User: A tyrosine on one helix sits amid the patch this nanobody is modelled to cover. The target is Mini-ribonuclease 3 from a Clostridiales bacterium.

Target sequence: MSCKASAPALAYLGDAVITLFARRFLLSLGIENPAVCSEESLLFVTATAQSAAYENIKDTLTQKEADIYRLGRNAKLTTPKSSTPLEYHRATGFEAIFGYLDSIGDTARAKELFSLAYSGVMEYIRTRHMVSYEINEAL

Starting nanobody: EVQLVESGGGQVETGGSLRLSCQASGSTSGILLMAWFRQRPGKEREFVATIFIGNGGTTYGSSVKGRFTISRDNAKSTVYLQMNSLKPEDTAVYYCYALRLSSGSWGQGTQVTVSS

Structure prediction before any mutation:
Amino acid sequence: MSCKASAPALAYLGDAVITLFARRFLLSLGIENPAVCSEESLLFVTATAQSAAYENIKDTLTQKEADIYRLGRNAKLTTPKSSTPLEYHRATGFEAIFGYLDSIGDTARAKELFSLAYSGVMEYIRTRHMVSYEINEAL
Amino acid sequence: EVQLVESGGGQVETGGSLRLSCQASGSTSGILLMAWFRQRPGKEREFVATIFIGNGGTTYGSSVKGRFTISRDNAKSTVYLQMNSLKPEDTAVYYCYALRLSSGSWGQGTQVTVSS
């Protein structure tokens, strides 16, 4: 299958893919408090977080994925006042990778890259929420 | 790679206060959050408090909310934990944690002992 979407359109799609994966992860931990879910999501979906997440995977990208990243990073976009231009452009490139993978149906690769990109974040969240209850089988 | 050094632990009576410090050094750019965890005797490590570097938001474990306050000094990459109204149940080794780029880093821990 060929991908015909522009890099900005792929980033738009990738935002949804990343958000879906993040929400599935949080639900898998049994996190039920909406305020906690909202705060934890910031570790996945903000431009700062996504710029950092890109650094975890940049050396594992295929040539095509790297090309997509550069197209998204270099796209002309209006930078929000709440982020730096560099972080915003890097996040756009990062999201475009996921949009690309989704558009060609490569869910397995998208999940693989998500896990690598957010491994530290996911381990932090697991540690935070699993031990907040004290481990007790009677609970 | 980030190195974390905790200080400020010690012994205090029930109802007392202590302030813990955690100094981050090394590759401190890109830290997304800093946090405190603790390990009570015979228990698994548990969450105490987090401060997010981007928006300054804070989150607390239910057992310490209202008594403990996490804060930071942006210029020094230092995070503090002000612990008030201490209880014997707060006796633990307190660990600093920093989440940077690809991985989290832990400090060596500092002992807090609250006597009755």
């Amino acid at each position: 299958m060929s991908c015909k979407a522009s890099a900005p359109a792929l980033a738009y799609l990738g935002d949804a893919v990343i958000t879906l994966f993040a929400r599935r992860f949080l639900l898998s931990l049994g996190i039920e408090n909406p305020a906690v879910c909202s705060e934890e999501s910031l570790l996945f979906v903000t431009a700062t977080a996504q710029s950092a997440a890109y650094e975890n995977i940049k050396d594992t990208l295929t040539q095509k994925e790297a090309d997509i990243y550069r197209l998204g990073r270099n796209a002309k976009l209006t930078t929000p006042k709440s982020s730096t231009p560099l972080e915003y452009h890097r996040a756009t490139g990062f999201e475009a990778i996921f949009g690309y993978l989704d558009s060609i149906g490569d869910t397995a690769r998208a999940k693989e890259l998500f896990s690598l990109a957010y491994s530290g974040v996911m381990e932090y969240i697991r540690t935070r929420h699993m031990v907040s209850y004290e481990i007790n089988e009677a609970l | 790679e980030v190195q974390l050094v905790e200080s400020g632990g010690g012994q205090v009576e029930t109802g007392g206060s202590l302030r813990l410090s955690c100094q981050a050094s090394g590759s401190t750019s890109g830290i997304l959050l800093m946090a405190w965890f603790r390990q009570r005797p015979g228990k698994e490590r548990e969450f105490v408090a987090t401060i997010f570097i981007g928006n300054g938001g804070t989150t607390y474990g239910s057992s310490v909310k209202g008594r403990f306050t996490i804060s930071r000094d942006n210029a020094k990459s230092t995070v503090y934990l002000q612990m008030n109204s201490l209880k014997p149940e707060d006796t633990a080794v307190y660990y600093c944690y920093a989440l940077r780029l690809s991985s989290g880093s832990w400090g060596q821990g500092t002992q807090v002992t609250v006597s009755s």

What surrounds that tyrosine?

Expert: Numbering each chain sequentially, it is the target's Y124, and it meets the binder's L33, F37, T50 and Y97. Every structure and outcome here is a computed prediction, unconfirmed by experiment.

User: The binder's L101, in CDR3, rests against target A52 and makes a backbone hydrogen bond to target N56. What does L101G do?

Expert: It is predicted to strengthen binding, and this variant becomes the baseline. Glycine only grazes target N56 and G120, and binder L32 leaves target A52. Shedding the side chain may let the loop settle more comfortably.

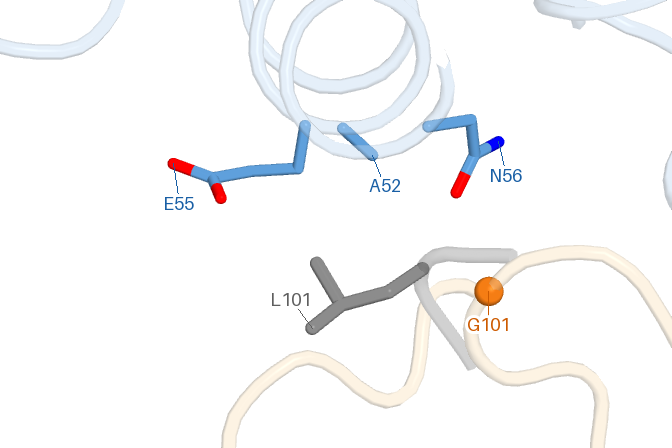
L101G beside target A52, E55 and N56, with the old side chain gray, the new residue orange and the target's residues blue. Here and below, any dashes link polar atoms that lie close in one sampled model; the description keeps to bonds found in a majority of the models.

User: In CDR1, L32 now lies against target T48, and L33 against target Y124. What about L32F with L33I?

Expert: Computed binding goes down. F32 reaches target T48, A49, A52 and V121, I33 touches target L43 and Y124, and binder A35 also meets Y124, but binder T59 loses target R128. The extra contacts may come at the cost of overall fit, though neither change can be blamed alone.

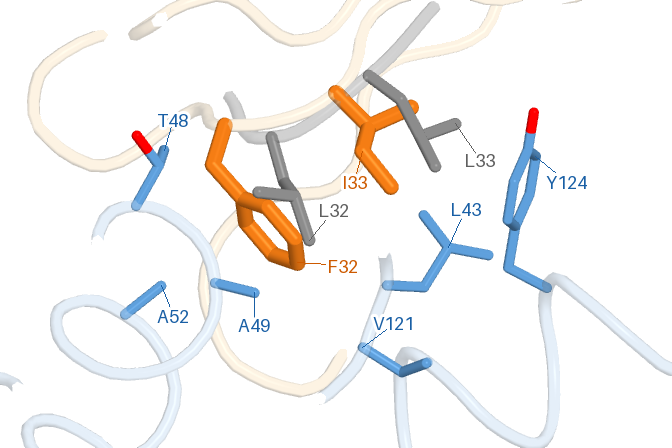
L32F and L33I with target L43, T48, A49, A52, V121 and Y124.

User: T59, in CDR2, leans on target R128. How does T59Y fare?

Expert: It is predicted to weaken binding greatly. The tyrosine lies against target E39 instead, which suggests the ring is too large for threonine's place beside R128.

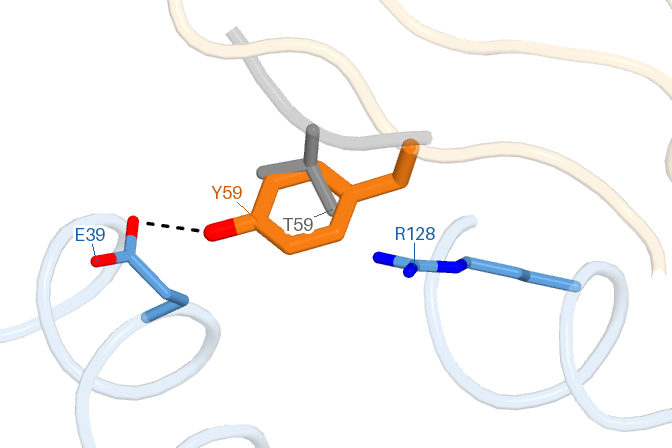
T59Y with target E39 and R128.

User: G54, also in CDR2, just brushes target T48. And G54A?

Expert: Computed binding falls. Alanine brushes T48 just as lightly, so the contacts offer no explanation. The loop may need a backbone shape that comes more easily to glycine.

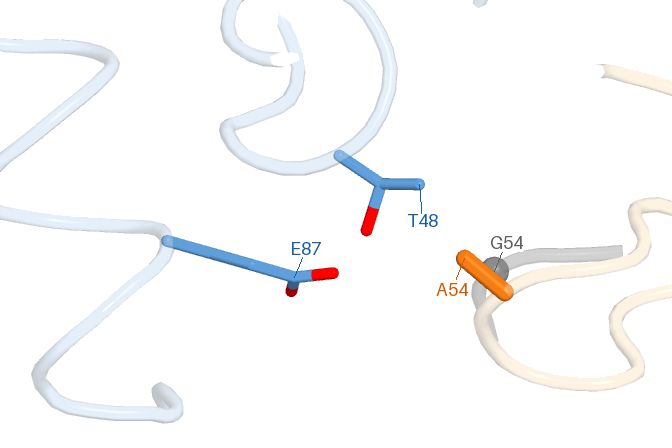
G54A near target T48 and E87, with the old binder laid onto the new pose.

User: What if binder L32, against target T48, takes a charge with L32D?

Expert: Computed binding drops sharply. The aspartate finds no lasting partner and the binder shifts, its S102 gaining a backbone hydrogen bond to target N56 while its T59 leaves target R128. A carboxylate is costly to strip of water and probably suits this largely nonpolar patch poorly.

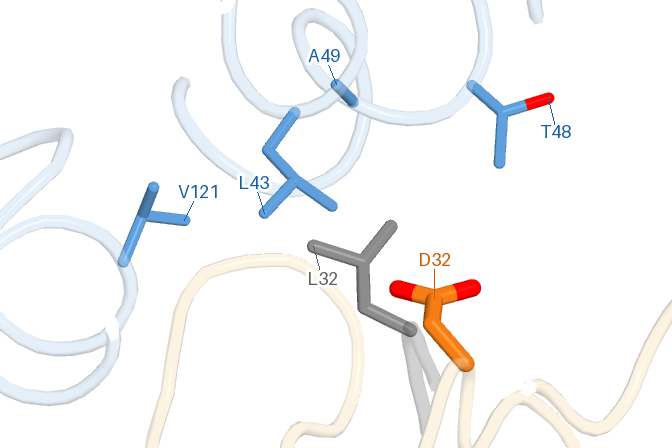
L32D with target L43, T48, A49 and V121.

User: The binder's F52, in CDR2, covers target L43. What happens with F52T?

Expert: Predicted binding is essentially unchanged, and the baseline keeps F52. Threonine hardly reaches L43, and binder T59 loses its contact with target R128. The ring's contact apparently contributes little.

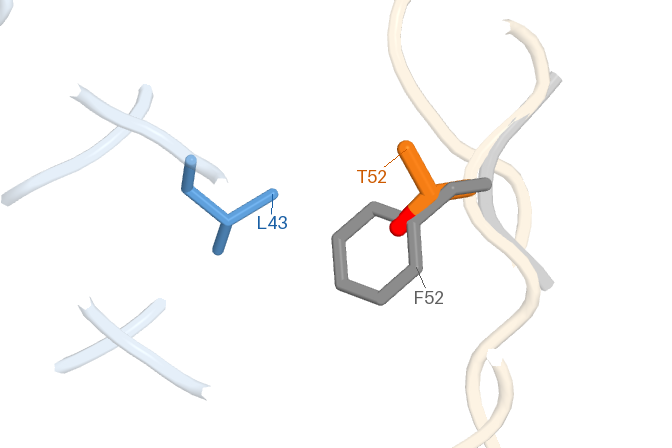
F52T with target L43.

User: Binder L33 touches target Y124, and binder T59 touches target R128. What do L33Y and T59D do together?

Expert: The pair is predicted to weaken binding severely. The binder can no longer be placed reliably, so there are no new contacts to read. Aspartate could in principle pair with arginine, but nothing here supports that, and this variant cannot separate the two changes.

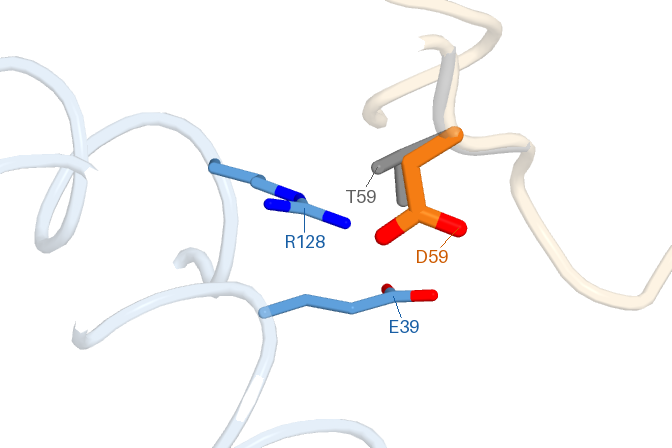
T59D near target E39 and R128, with the variant laid onto the baseline's pose.

User: L99, in CDR3, sits over target G120 and V121. How about L99H?

Expert: Computed binding goes far down, and the docking becomes uncertain. Glycine and valine offer a shallow, nonpolar stretch of helix, which likely suits leucine better than a polar ring.

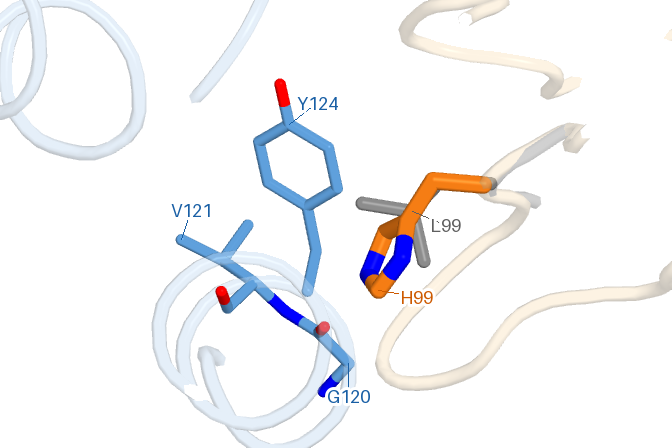
L99H near target G120, V121 and Y124, with the variant laid onto the baseline's pose.

User: Binder G101 skims target N56 and G120. What does G101H give?

Expert: It is predicted to weaken binding. Histidine makes only glancing contact with target A52 and N56, so it seems to give up glycine's compactness and flexibility for little return.

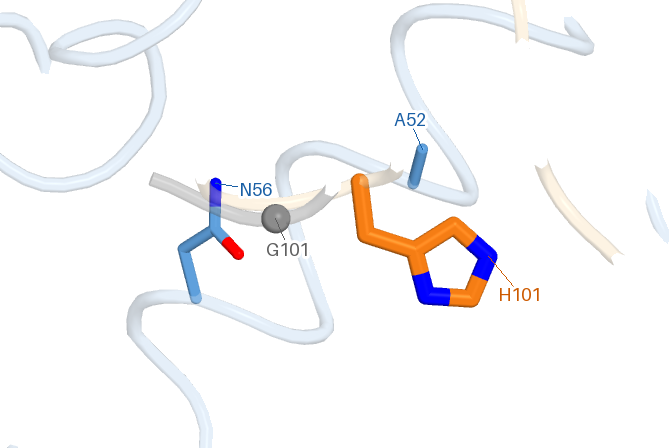
G101H with target A52 and N56.

User: And L33Y alone, replacing the binder leucine beside target Y124?

Expert: Computed binding falls steeply, with no dependable placement of the binder. This change is thus damaging without T59D, whose own effect stays unknown. There is probably too little room for a second tyrosine next to Y124.

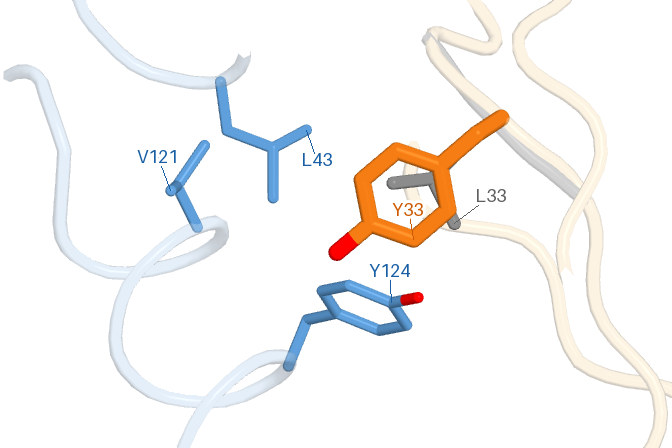
L33Y near target L43, V121 and Y124, with the variant laid onto the baseline's pose.

User: What about T59L, at the binder threonine that rests on target R128?

Expert: A large loss of binding is predicted, and no trustworthy arrangement emerges. Leucine and tyrosine are both larger than threonine, so this spot near the charged target residues E39 and R128 may call for something small and polar.

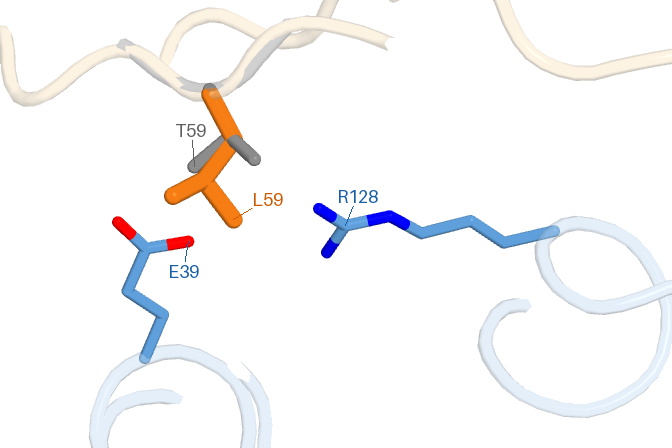
T59L near target E39 and R128, with the variant laid onto the baseline's pose.

User: S102, in CDR3, shares a hydrogen bond with target G120, backbone to backbone. What does S102L do?

Expert: Computed binding goes up, and S102L joins L101G in the baseline. L102 keeps that bond, adds a backbone hydrogen bond to target S119, and nestles against target N56 and L116. Binder G104 gains a backbone hydrogen bond to target E123, binder T59 trades its packing against target R128 for a hydrogen bond, and binder F37 leaves target Y124. The leucine plausibly covers surface that serine cannot reach, anchoring the loop along the helix.

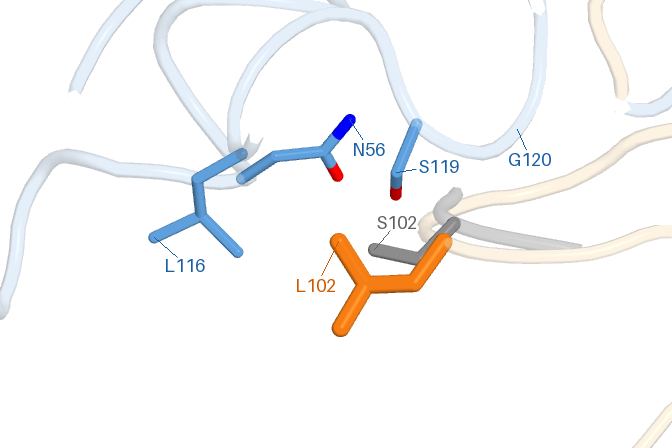
S102L with target N56, L116, S119 and G120.

User: On this baseline, binder G101 still lightly touches target N56 and G120. What of G101A?

Expert: It is predicted to weaken binding greatly. Alanine meets target A52 and forms a hydrogen bond between its backbone and that of target G120. Binder L33 gains target L43, and binder F37 and L99 gain target Y124, but the bond from binder G104 to target E123 disappears. Even a methyl group may reseat the loop unfavorably, in keeping with glycine also outperforming leucine and histidine here.

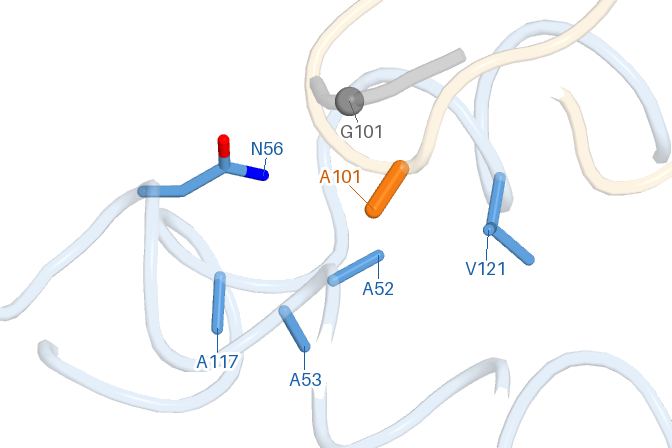
G101A near target A52, A53, N56, A117 and V121, with the old binder laid onto the new pose.

User: Y97, at the base of CDR3, presses against target Y124. How does Y97W fare?

Expert: Computed binding drops a long way. Tryptophan touches target E123 as well as Y124, and binder G101 gains a backbone hydrogen bond to target N56, while binder T59 loses its bond to target R128. The wider ring may nudge the rest of the interface out of position.

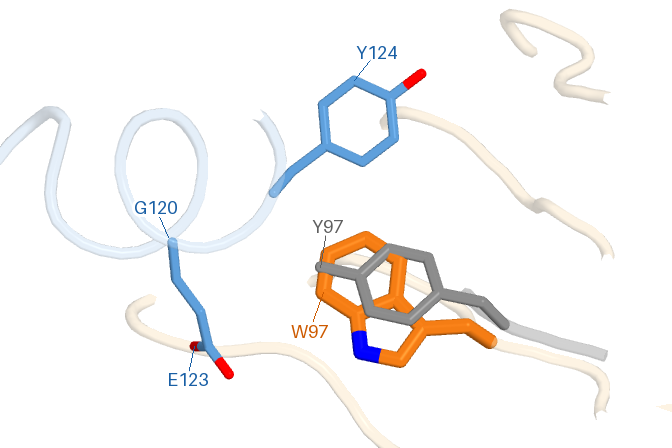
Y97W with target G120, E123 and Y124.

User: In CDR2, T50 touches target Y124 and hydrogen bonds to it, while I53 has no consistent target contact. What about T50V with I53T?

Expert: Together they are predicted to strengthen binding, and both enter the baseline. V50 only grazes target Y124 and R128, and T53 has no consistent contact either. Binder L33 gains target L43, and binder T59 gives up its bond to target R128. Valine, shaped like threonine but nonpolar, may suit the hydrophobic neighbors, or T53 may favor a useful loop shape. The contacts don't settle it, and neither change is seen alone.

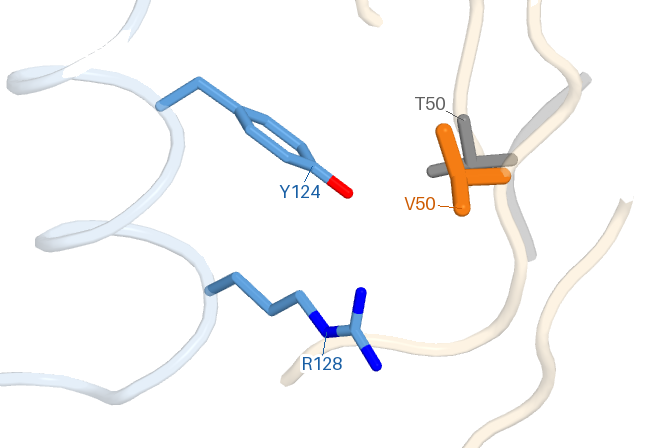
T50V with target Y124 and R128.

User: Binder T59 now lies against target E39 and hydrogen bonds to it. What does T59Y do in this setting?

Expert: Computed binding again goes down sharply. Tyrosine still touches E39 but makes no hydrogen bond to it, and binder G104 loses its bond to target E123. Its hydroxyl probably sits too far out to stand in for threonine's.

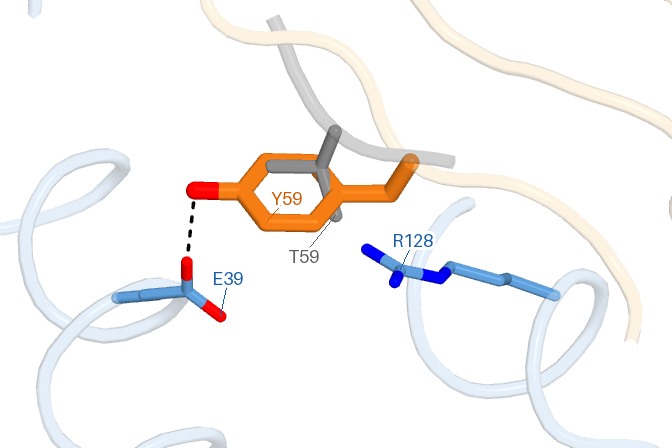
T59Y with target E39 and R128.

User: A35, in CDR1, is just within reach of target Y124. And A35F?

Expert: It is predicted to weaken binding drastically, leaving the binder's position unresolved. A phenyl ring likely crowds the space that Y124 occupies.

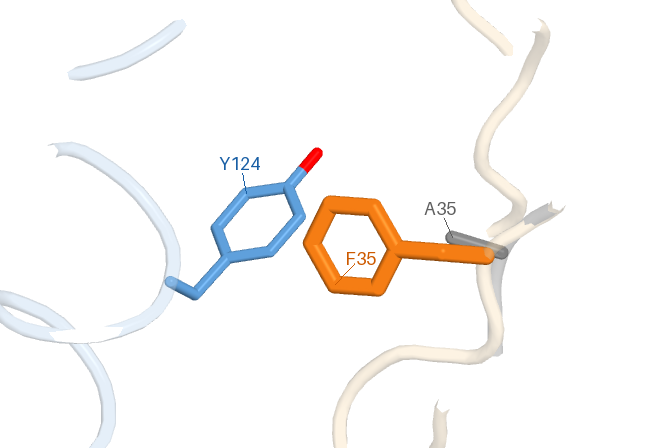
A35F near target Y124, with the variant laid onto the baseline's pose.

User: Which design comes out best overall?

Expert: The one carrying T50V, I53T, L101G and S102L. Its predicted binding is far stronger than the starting nanobody's, and its interface is modelled with confidence.

Final sequence: EVQLVESGGGQVETGGSLRLSCQASGSTSGILLMAWFRQRPGKEREFVAVIFTGNGGTTYGSSVKGRFTISRDNAKSTVYLQMNSLKPEDTAVYYCYALRGLSGSWGQGTQVTVSS

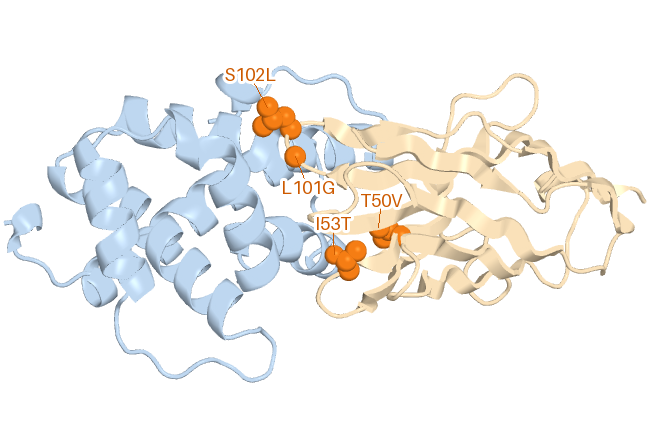
The whole final complex, with the target pale blue, the binder pale orange and the side chains that differ from the start as orange spheres.

User: So what does this target want from a binder?

Expert: The predictions favor a close-fitting, mostly nonpolar cradle for target Y124, with leucine at binder position 33, tyrosine at 97 and a small residue at 35. Alongside, binder L99 covers target G120 and V121, and the framework's F37, F47 and W106, which no variant tests, meet target T127 and R128. Binder L32, L33 and F52 gather around target L43, although position 52 tolerates threonine.

In CDR3, they favor glycine at 101 followed by leucine at 102, with backbone hydrogen bonds from the loop to target S119, G120 and E123. In CDR2, they favor glycine at 54, V50 and T53 as a pair, and a small, polar threonine at 59 that can bond to target E39 or R128.

They disfavor larger rings around target Y124, aspartate at binder position 32, histidine at 99, bulk at 59 and every side chain tried at 101. Several variants add contacts and still lose computed binding, so the predictions appear to reward a good fit more than extra touching.